Engineer: The target is the YadA-like C-terminal membrane anchor domain-containing protein of Vibrio breoganii, a trimeric autotransporter adhesin. Its sequence, possibly just one domain, is MENKANLERQDVQVKANARAANANSQGVTENANHSLENRAMVERNEATLAEHKHTLDAHTQTLRNQQKQVANANDHATHAEAMAQQNRAMVEQNSEKVAQNSADLQDLREDFEQMAKNVDGAYAESAAFAGLVDPYGVGKFAVTAAVGYHGDAQAVAVGVGERFTENFTAKLGGAYDTATESMSAYAGVGYEF

The starting design, a minibinder of 63 residues, is SEVERMMEPNEELIELVGELKEAHERGDERRKERVLRRIERVARTLPPKVRLIWRGVVEVALA

A model of the two together, with the target as the first chain:
């Protein structure tokens, strides 16, 4: 009876050990499959990290190129600003020159208008001289006056003369114009054959 | 006109210089001085440059 009971207990223990060995074998297989899956996942992750590194390197190169473009654009803007300041200074200098030229032209116009009045006065004085009368009598002393006009100018002339002989006369005189308040003079001699 | 206003004094000075010349040739110093003073009075009514012309005329008359 004891030998039969011991054999039955041993049989239960052998079957329990066999079930435990099978469970351990399944666990080893499951762990092996998980290890292969983990390895595959690590390999995909490494590939993804390599692709991300490549993308980051490309972005870094693009950013460096953009930084160079911004620096070049900034240099061009600085140069353009310097040229604009130089152009502004030149425009201001030109404006000053134009103002000076305008003032000089006004002065020249005033001088020209005065010259025109001087010419009218001189012609009026000459016309007045032409109106003076010579002495006819030998030994006679004559004093004469005349007026002359040219444009808006008016002039008066006064002259003296003497016929010293039948052949010889001398005269002198002056004129004054009201346009410029200037004066002219003459002297002359004549001989008759 | 201004020139027209000057003609009466200039005509008077023509006559006075004639009187001056005559007094000078005669040696009538008293008349000469009277005429010279009157010439100066009439010439004061004229512009300074016209007075200067008449001053020259008087100098010639007395030469």
């Amino acid at each position: 009876m004891e030998n039969k009971a011991n054999l039955e207990r041993q049989d239960v223990q052998v079957k329990a050990n066999a079930r435990a060995a099978n469970a351990n074998s399944q666990g080893v297989t499951e762990n092996a499959n998980h290890s292969l899956e983990n390895r595959a996942m690590v390999e995909r992750n490494e590939a993804t990290l390599a692709e991300h590194k490549h993308t980051l390197d490309a972005h870094t190169q693009t950013l460096r190129n953009q930084q160079k473009q911004v620096a070049n654009a900034n240099d061009h803007a600085t140069h353009a600003e310097a040229m604009a300041q130089q152009n502004r200074a030149m425009v201001e200098q030109n404006s000053e020159k134009v103002a000076q030229n305008s003032a000089d032209l006004q002065d020249l116009r005033e001088d020209f208008e005065q010259m025109a009045k001087n010419v009218d006065g001189a012609y009026a004085e000459s016309a007045a001289f032409a109106g003076l009368v010579d002495p006819y009598g030998v030994g006679k002393f004559a004093v004469t006056a005349a007026v002359g006009y040219h444009g808006d100018a008016q002039a008066v002339a006064v002259g003296v003369g003497e016929r010293f002989t039948e052949n010889f006369t001398a005269k002198l005189g002056g004129a004054y114009d009201t346009a410029t308040e200037s004066m002219s003079a003459y002297a002359g001699v004549g001989y008759e054959f | 006109s201004e020139v027209e206003r000057m003609m009466e004094p200039n005509e008077e000075l023509i006559e006075l210089v004639g009187e001056l010349k005559e007094a000078h040739e005669r040696g009538d110093e008293r008349r000469k001085e009277r005429v010279l003073r009157r010439i100066e009075r009439v010439a004061r009514t004229l512009p300074p440059k016209v007075r200067l012309i008449w001053r020259g005329v008087v100098e010639v008359a007395l030469a």

Where do they meet?

Analyst: On a largely hydrophobic face of the target's strands, which includes Phe141, Val143, Val158, Val160, Tyr176 and Met183. The binder lays its first and third helices across it. All structures and outcomes here are computed by a model, plausible but unverified by measurement. Each variant is compared with the template, meaning the best design so far.

Engineer: By your best estimate, does the replacement Met6Ile in the binder's first helix strengthen, weaken or preserve binding?

Analyst: Weakens, by this estimate. Met6 rests on the target's Tyr176, whereas the shorter, branched isoleucine only grazes Val147, Tyr149, Gln154 and Val156. The binder's Met7 picks up contacts, but its Glu2 leaves the target's Thr178, suggesting that this end of the helix resettles less snugly.

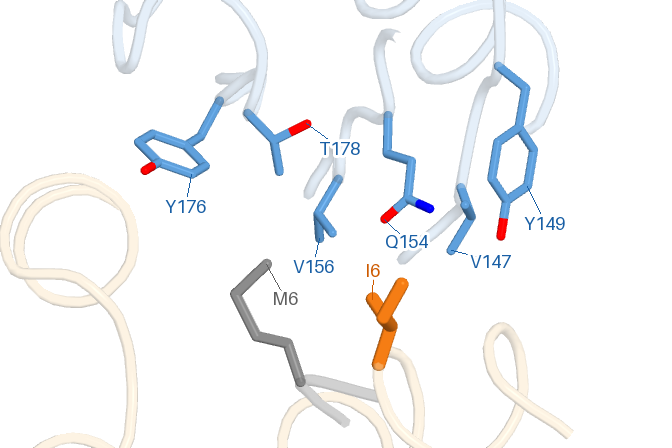
Met6Ile near the target's Val156 and Tyr176, with the old side chain gray, the new one orange and target residues blue. Throughout, dashed lines are the polar contacts of just the one model drawn; the text follows the consensus of the predictions, so the two can differ.

Engineer: Should Met6Arg be considered a downgrade from the template?

Analyst: Yes, a large predicted downgrade. The model finds no reliable placement for the binder. Trading methionine's contact with the target's Tyr176 for a charge among mostly nonpolar groups is probably costly.

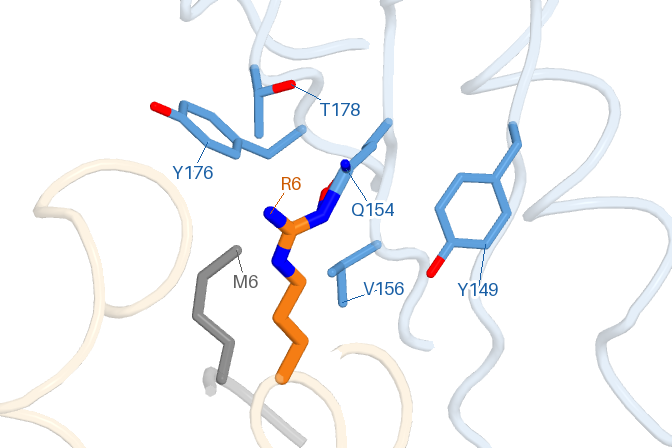
Met6Arg with the target's Gln154, Val156 and Tyr176.

Engineer: Does Ile53Phe, in the third helix, make this a better binder?

Analyst: No, it is predicted to be much worse. Ile53 lies against the target's Gly174, Ala175 and Met183, while the ring moves over to Val158, Gly159 and Val160. The binder's Val17 and Lys21 also lose their hold on the target's Val143 and Phe141, so the extra bulk may be levering the first helix away.

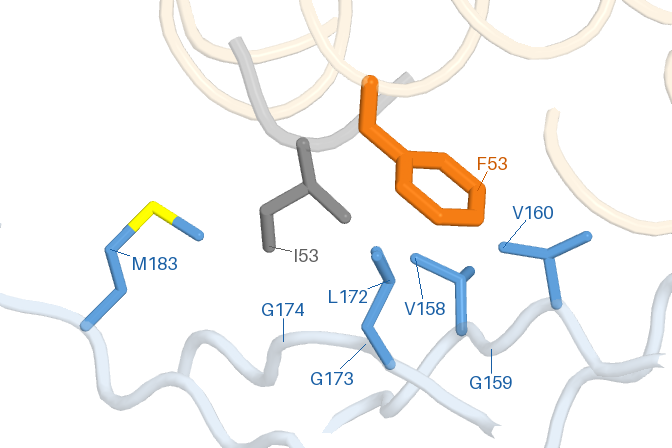
Ile53Phe with the target's Val158, Val160, Gly174 and Met183.

Engineer: Would it bind better or worse after Ile53Tyr with Val57Met?

Analyst: Far worse, the model suggests, with no dependable bound arrangement. Ile53's fit over the target's Gly174 and Val57's against Val143 and Val160 both give way to larger side chains. Crowding would agree with the phenylalanine result, though either replacement could be responsible.

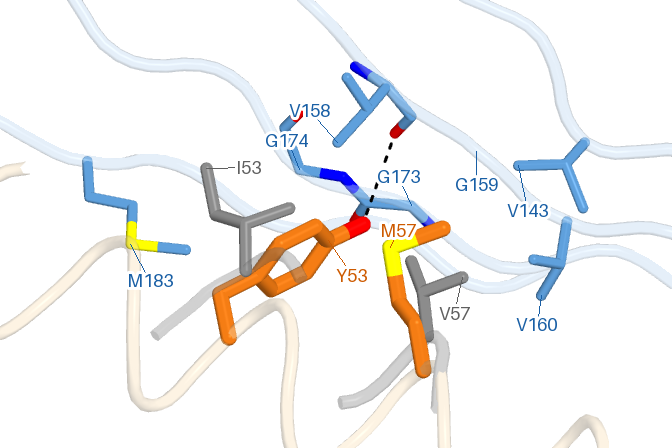
Ile53Tyr and Val57Met with the target's Val143, Val160 and Gly174.

Engineer: Is the effect of Met6Ile with Val60Phe on affinity positive, negative or null?

Analyst: Positive, as modelled, and this pair becomes the template. Val60 touches the target's Phe141, Val160 and Leu172. Phenylalanine keeps those and extends to Gly161, Glu162, Ala170 and Lys171, where the small glycine and alanine plausibly leave room for a ring. Ile6 now sits against the target's Val156 and Tyr176. Since Met6Ile alone fares worse, Phe60 probably drives the gain.

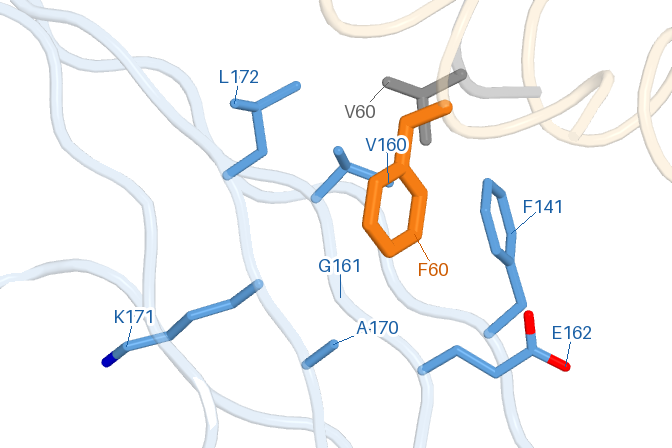
Val60Phe with the target's Phe141, Val160, Ala170 and Leu172.

Engineer: Is Trp54Phe neutral as far as binding goes?

Analyst: No, it is expected to be detrimental. Tryptophan spans the target's Val143 and Val158, but phenylalanine reaches only Val158. The smaller ring seems unable to bridge the two strands.

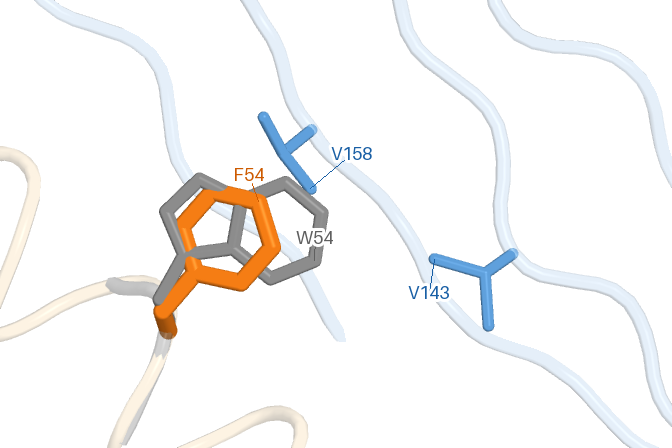
Trp54Phe with the target's Val143 and Val158.

Engineer: Would you estimate that Ile6Phe with Ile14Lys strengthens, weakens or preserves binding?

Analyst: Weakens, on this prediction. Phe6 meets the same target residues as Ile6, Val156 and Tyr176, and Lys14 keeps Val143 while adding Thr144. The contacts alone don't explain the decline. A charge beside valine may be unfavorable, but the two effects cannot be separated.

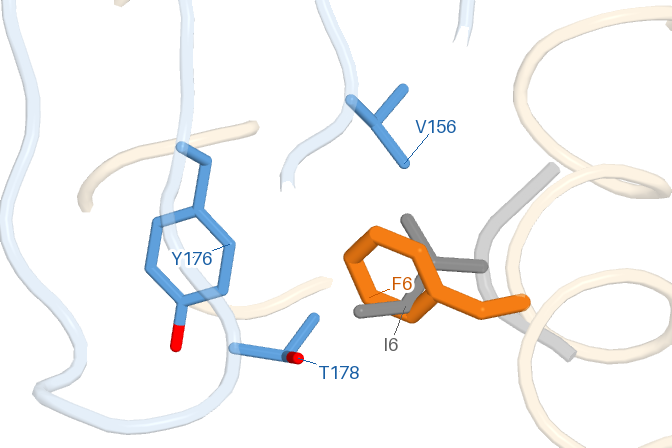
Ile6Phe with the target's Val156, Tyr176 and Thr178.

Engineer: Is Phe60Leu with Ala61Val a downgrade?

Analyst: Yes, a steep one by prediction. Leucine merely brushes the target's Val160 and Leu172, giving up the ring's broad footprint, while Val61 touches Phe141 as alanine does. Farther off, the binder's Val3 and Ile6 come away from the target's Val156. Losing the ring is a likely cause, though Val61 may contribute.

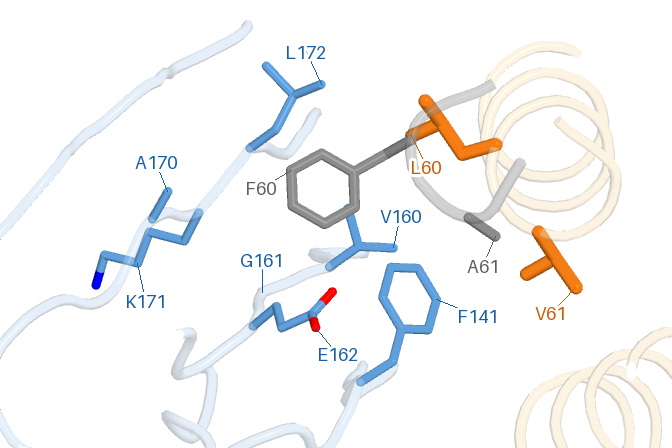
Phe60Leu and Ala61Val with the target's Phe141, Val160 and Leu172.

Engineer: Do Val3Ile and Pro47Arg together make a better binder?

Analyst: No, a far worse one in the model. Val3 nestles against the target's Val147, Gln154 and Val156, whereas isoleucine only skims Tyr149. In the binder's loop, Arg47 trades proline's contact with the target's Tyr176 for a hydrogen bond to the Thr180 backbone. The binder's Ile6 and Lys49 also leave Tyr176, and although its Asn10 gains a hydrogen bond there, polar contacts apparently cannot make up for the lost packing.

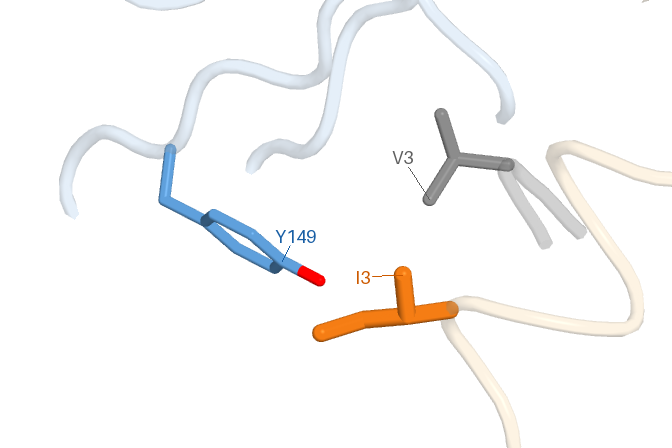
Val3Ile near the target's Tyr149, with the old binder superimposed on the new pose.

Engineer: Would it bind better or worse after Pro9Ala?

Analyst: Better, by prediction, so Ala9 joins Ile6 and Phe60 in the template. Neither proline nor alanine here touches the target consistently. Proline lacks the backbone NH that a helix uses for hydrogen bonding, so alanine may steady the first helix. The binder's Ile53 also gains the target's Val158, perhaps through a small shift in seating.

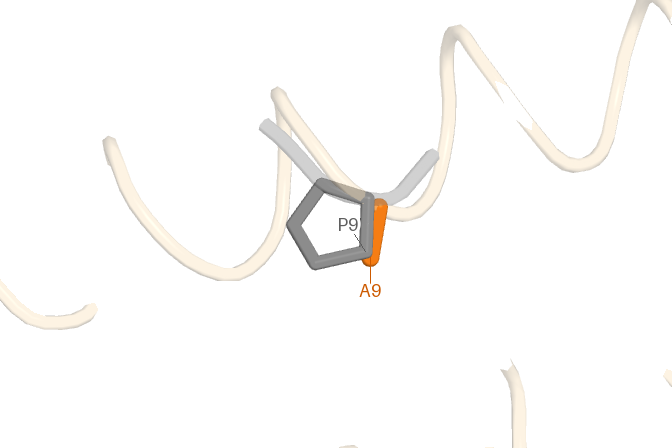
Pro9Ala, with no target residue close enough to be drawn.

Engineer: Is the effect of Glu2Val positive, negative or null?

Analyst: Essentially null, as computed, and the template stays. Both side chains lean on the target's Thr178, so that contact does not seem to need a charge.

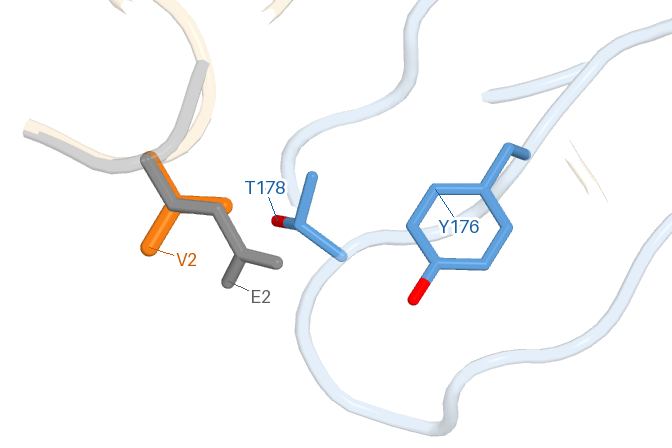
Glu2Val with the target's Tyr176 and Thr178.

Engineer: Is Pro47Met a neutral change?

Analyst: No, it is predicted to be detrimental. Methionine still touches the target's Tyr176, but the binder's Ile53 loses Val158. Proline's rigidity may help this loop position the third helix.

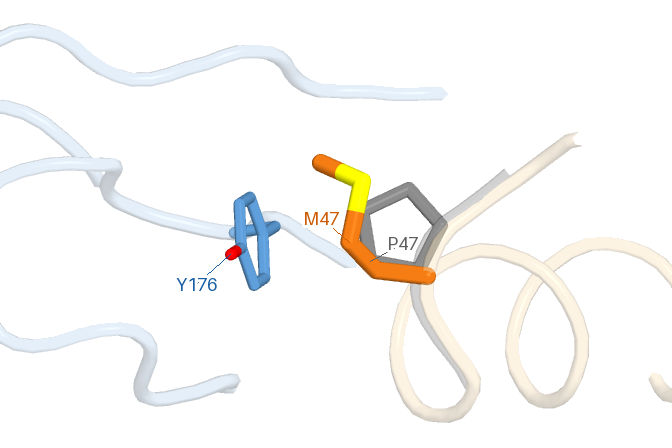
Pro47Met with the target's Tyr176.

Engineer: Does Gly56Val with Phe60Leu strengthen, weaken or preserve binding?

Analyst: Weakens, by this estimate. Val56, like glycine, hardly reaches the target's Leu172, and Leu60 keeps only Phe141 of the ring's partners. The binder's Val17 loses the target's Phe141 and Val143, and its Lys21 loses a salt bridge to Glu162. Both Leu60 variants decline, which points toward the missing ring, though neither isolates it.

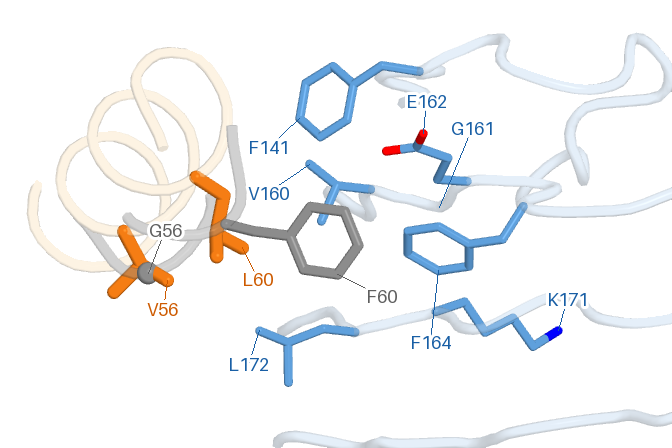
Phe60Leu and Gly56Val with the target's Phe141, Glu162 and Leu172.

Engineer: Should Glu2Ile with Val50Ile count as a downgrade?

Analyst: No, the prediction is essentially a lateral move, and neither is kept. Position 2 still meets the target's Thr178, and position 50 its Tyr176. The added hydrophobic surface finds no new partner.

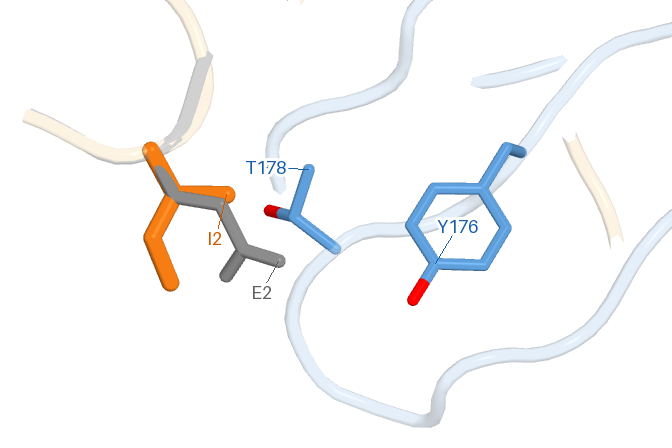
Glu2Ile with the target's Tyr176 and Thr178.

Engineer: Does Lys49Pro with Val57Pro improve the binder?

Analyst: No, it is predicted to be much worse, with no trustworthy docking. In the template, Lys49 lies along the target's Tyr176 and Met183 and hydrogen bonds to the Glu181 backbone, while Val57 covers Val160. Proline cannot donate that bond, and at position 57 it may also kink the third helix.

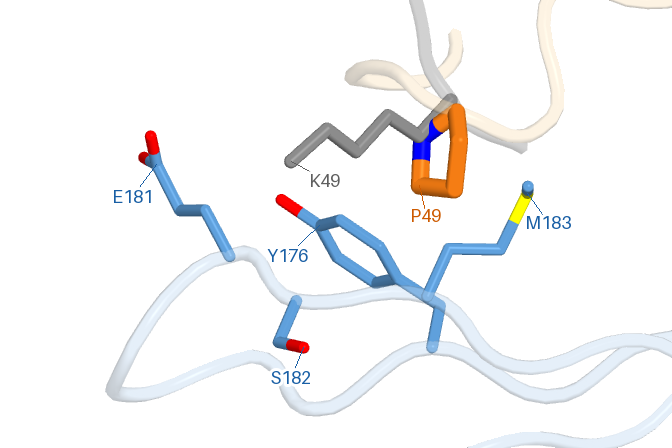
Lys49Pro near the target's Tyr176, Glu181 and Met183, with the variant superimposed on the earlier design's pose.

Engineer: Better or worse after Trp54His?

Analyst: Worse, going by the model. Histidine makes no lasting contact where tryptophan covers the target's Val143 and Val158. The binder's Asn10 takes up Val158 while its Ile53 loses it. As with phenylalanine, a smaller ring appears insufficient, and this one is more polar too.

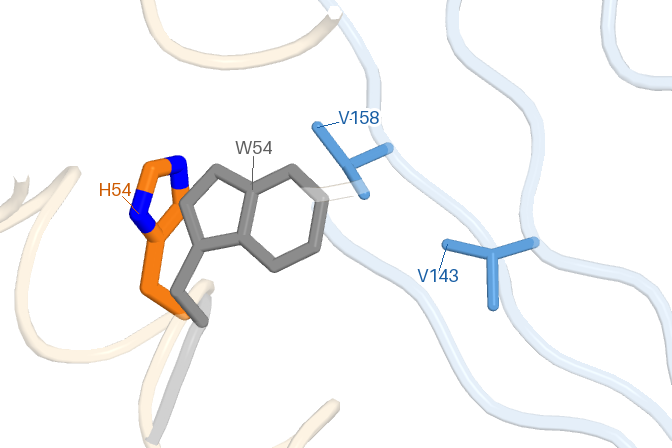
Trp54His with the target's Val143 and Val158.

Engineer: Is the effect of Val50Met on affinity positive, negative or null?

Analyst: About null, by prediction, so the template keeps valine. Methionine rests on the target's Tyr176 just as valine does, and its extra length gains no other partner.

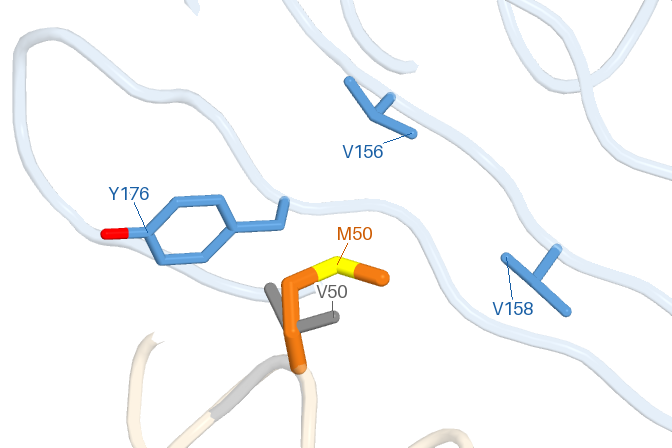
Val50Met with the target's Val156, Val158 and Tyr176.

Engineer: Which design comes out best overall?

Analyst: The one carrying Met6Ile, Pro9Ala and Val60Phe, which is predicted to bind far better than the start and has a confidently modelled interface. Its sequence is SEVERIMEANEELIELVGELKEAHERGDERRKERVLRRIERVARTLPPKVRLIWRGVVEFALA

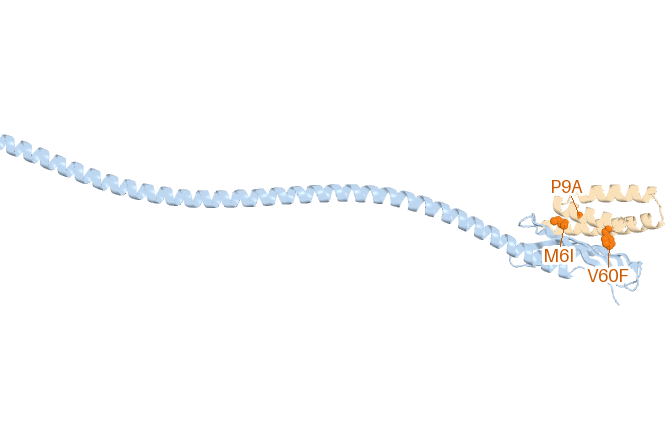
The final complex, with the target pale blue, the binder pale orange and side chains that differ from the start as orange spheres.

Engineer: So what does this target want from a binder?

Analyst: The predictions favor hydrophobic side chains sized to their places on the sheet. On the third helix, that means phenylalanine at 60 over the patch around the target's Val160 and Leu172, tryptophan at 54 bridging Val143 and Val158, and the more compact isoleucine at 53 over Gly174. The binder's Ile6, Pro47, Lys49 and Val50 gather around the target's Tyr176, with Ile6 favored only in company with Phe60. Along the first helix, Val3, Met7, Ile14 and Val17 extend the nonpolar contact, Lys21 pairs with the target's Glu162, and alanine beats proline at 9. Positions 2 and 50 tolerate the hydrophobic alternatives tried, without benefit.

The predictions argue against arginine at 6, aromatic rings at 53, smaller rings at 54 and giving up Pro47. From paired replacements, and so less certainly, they also discourage leucine at 60 and prolines in the third helix.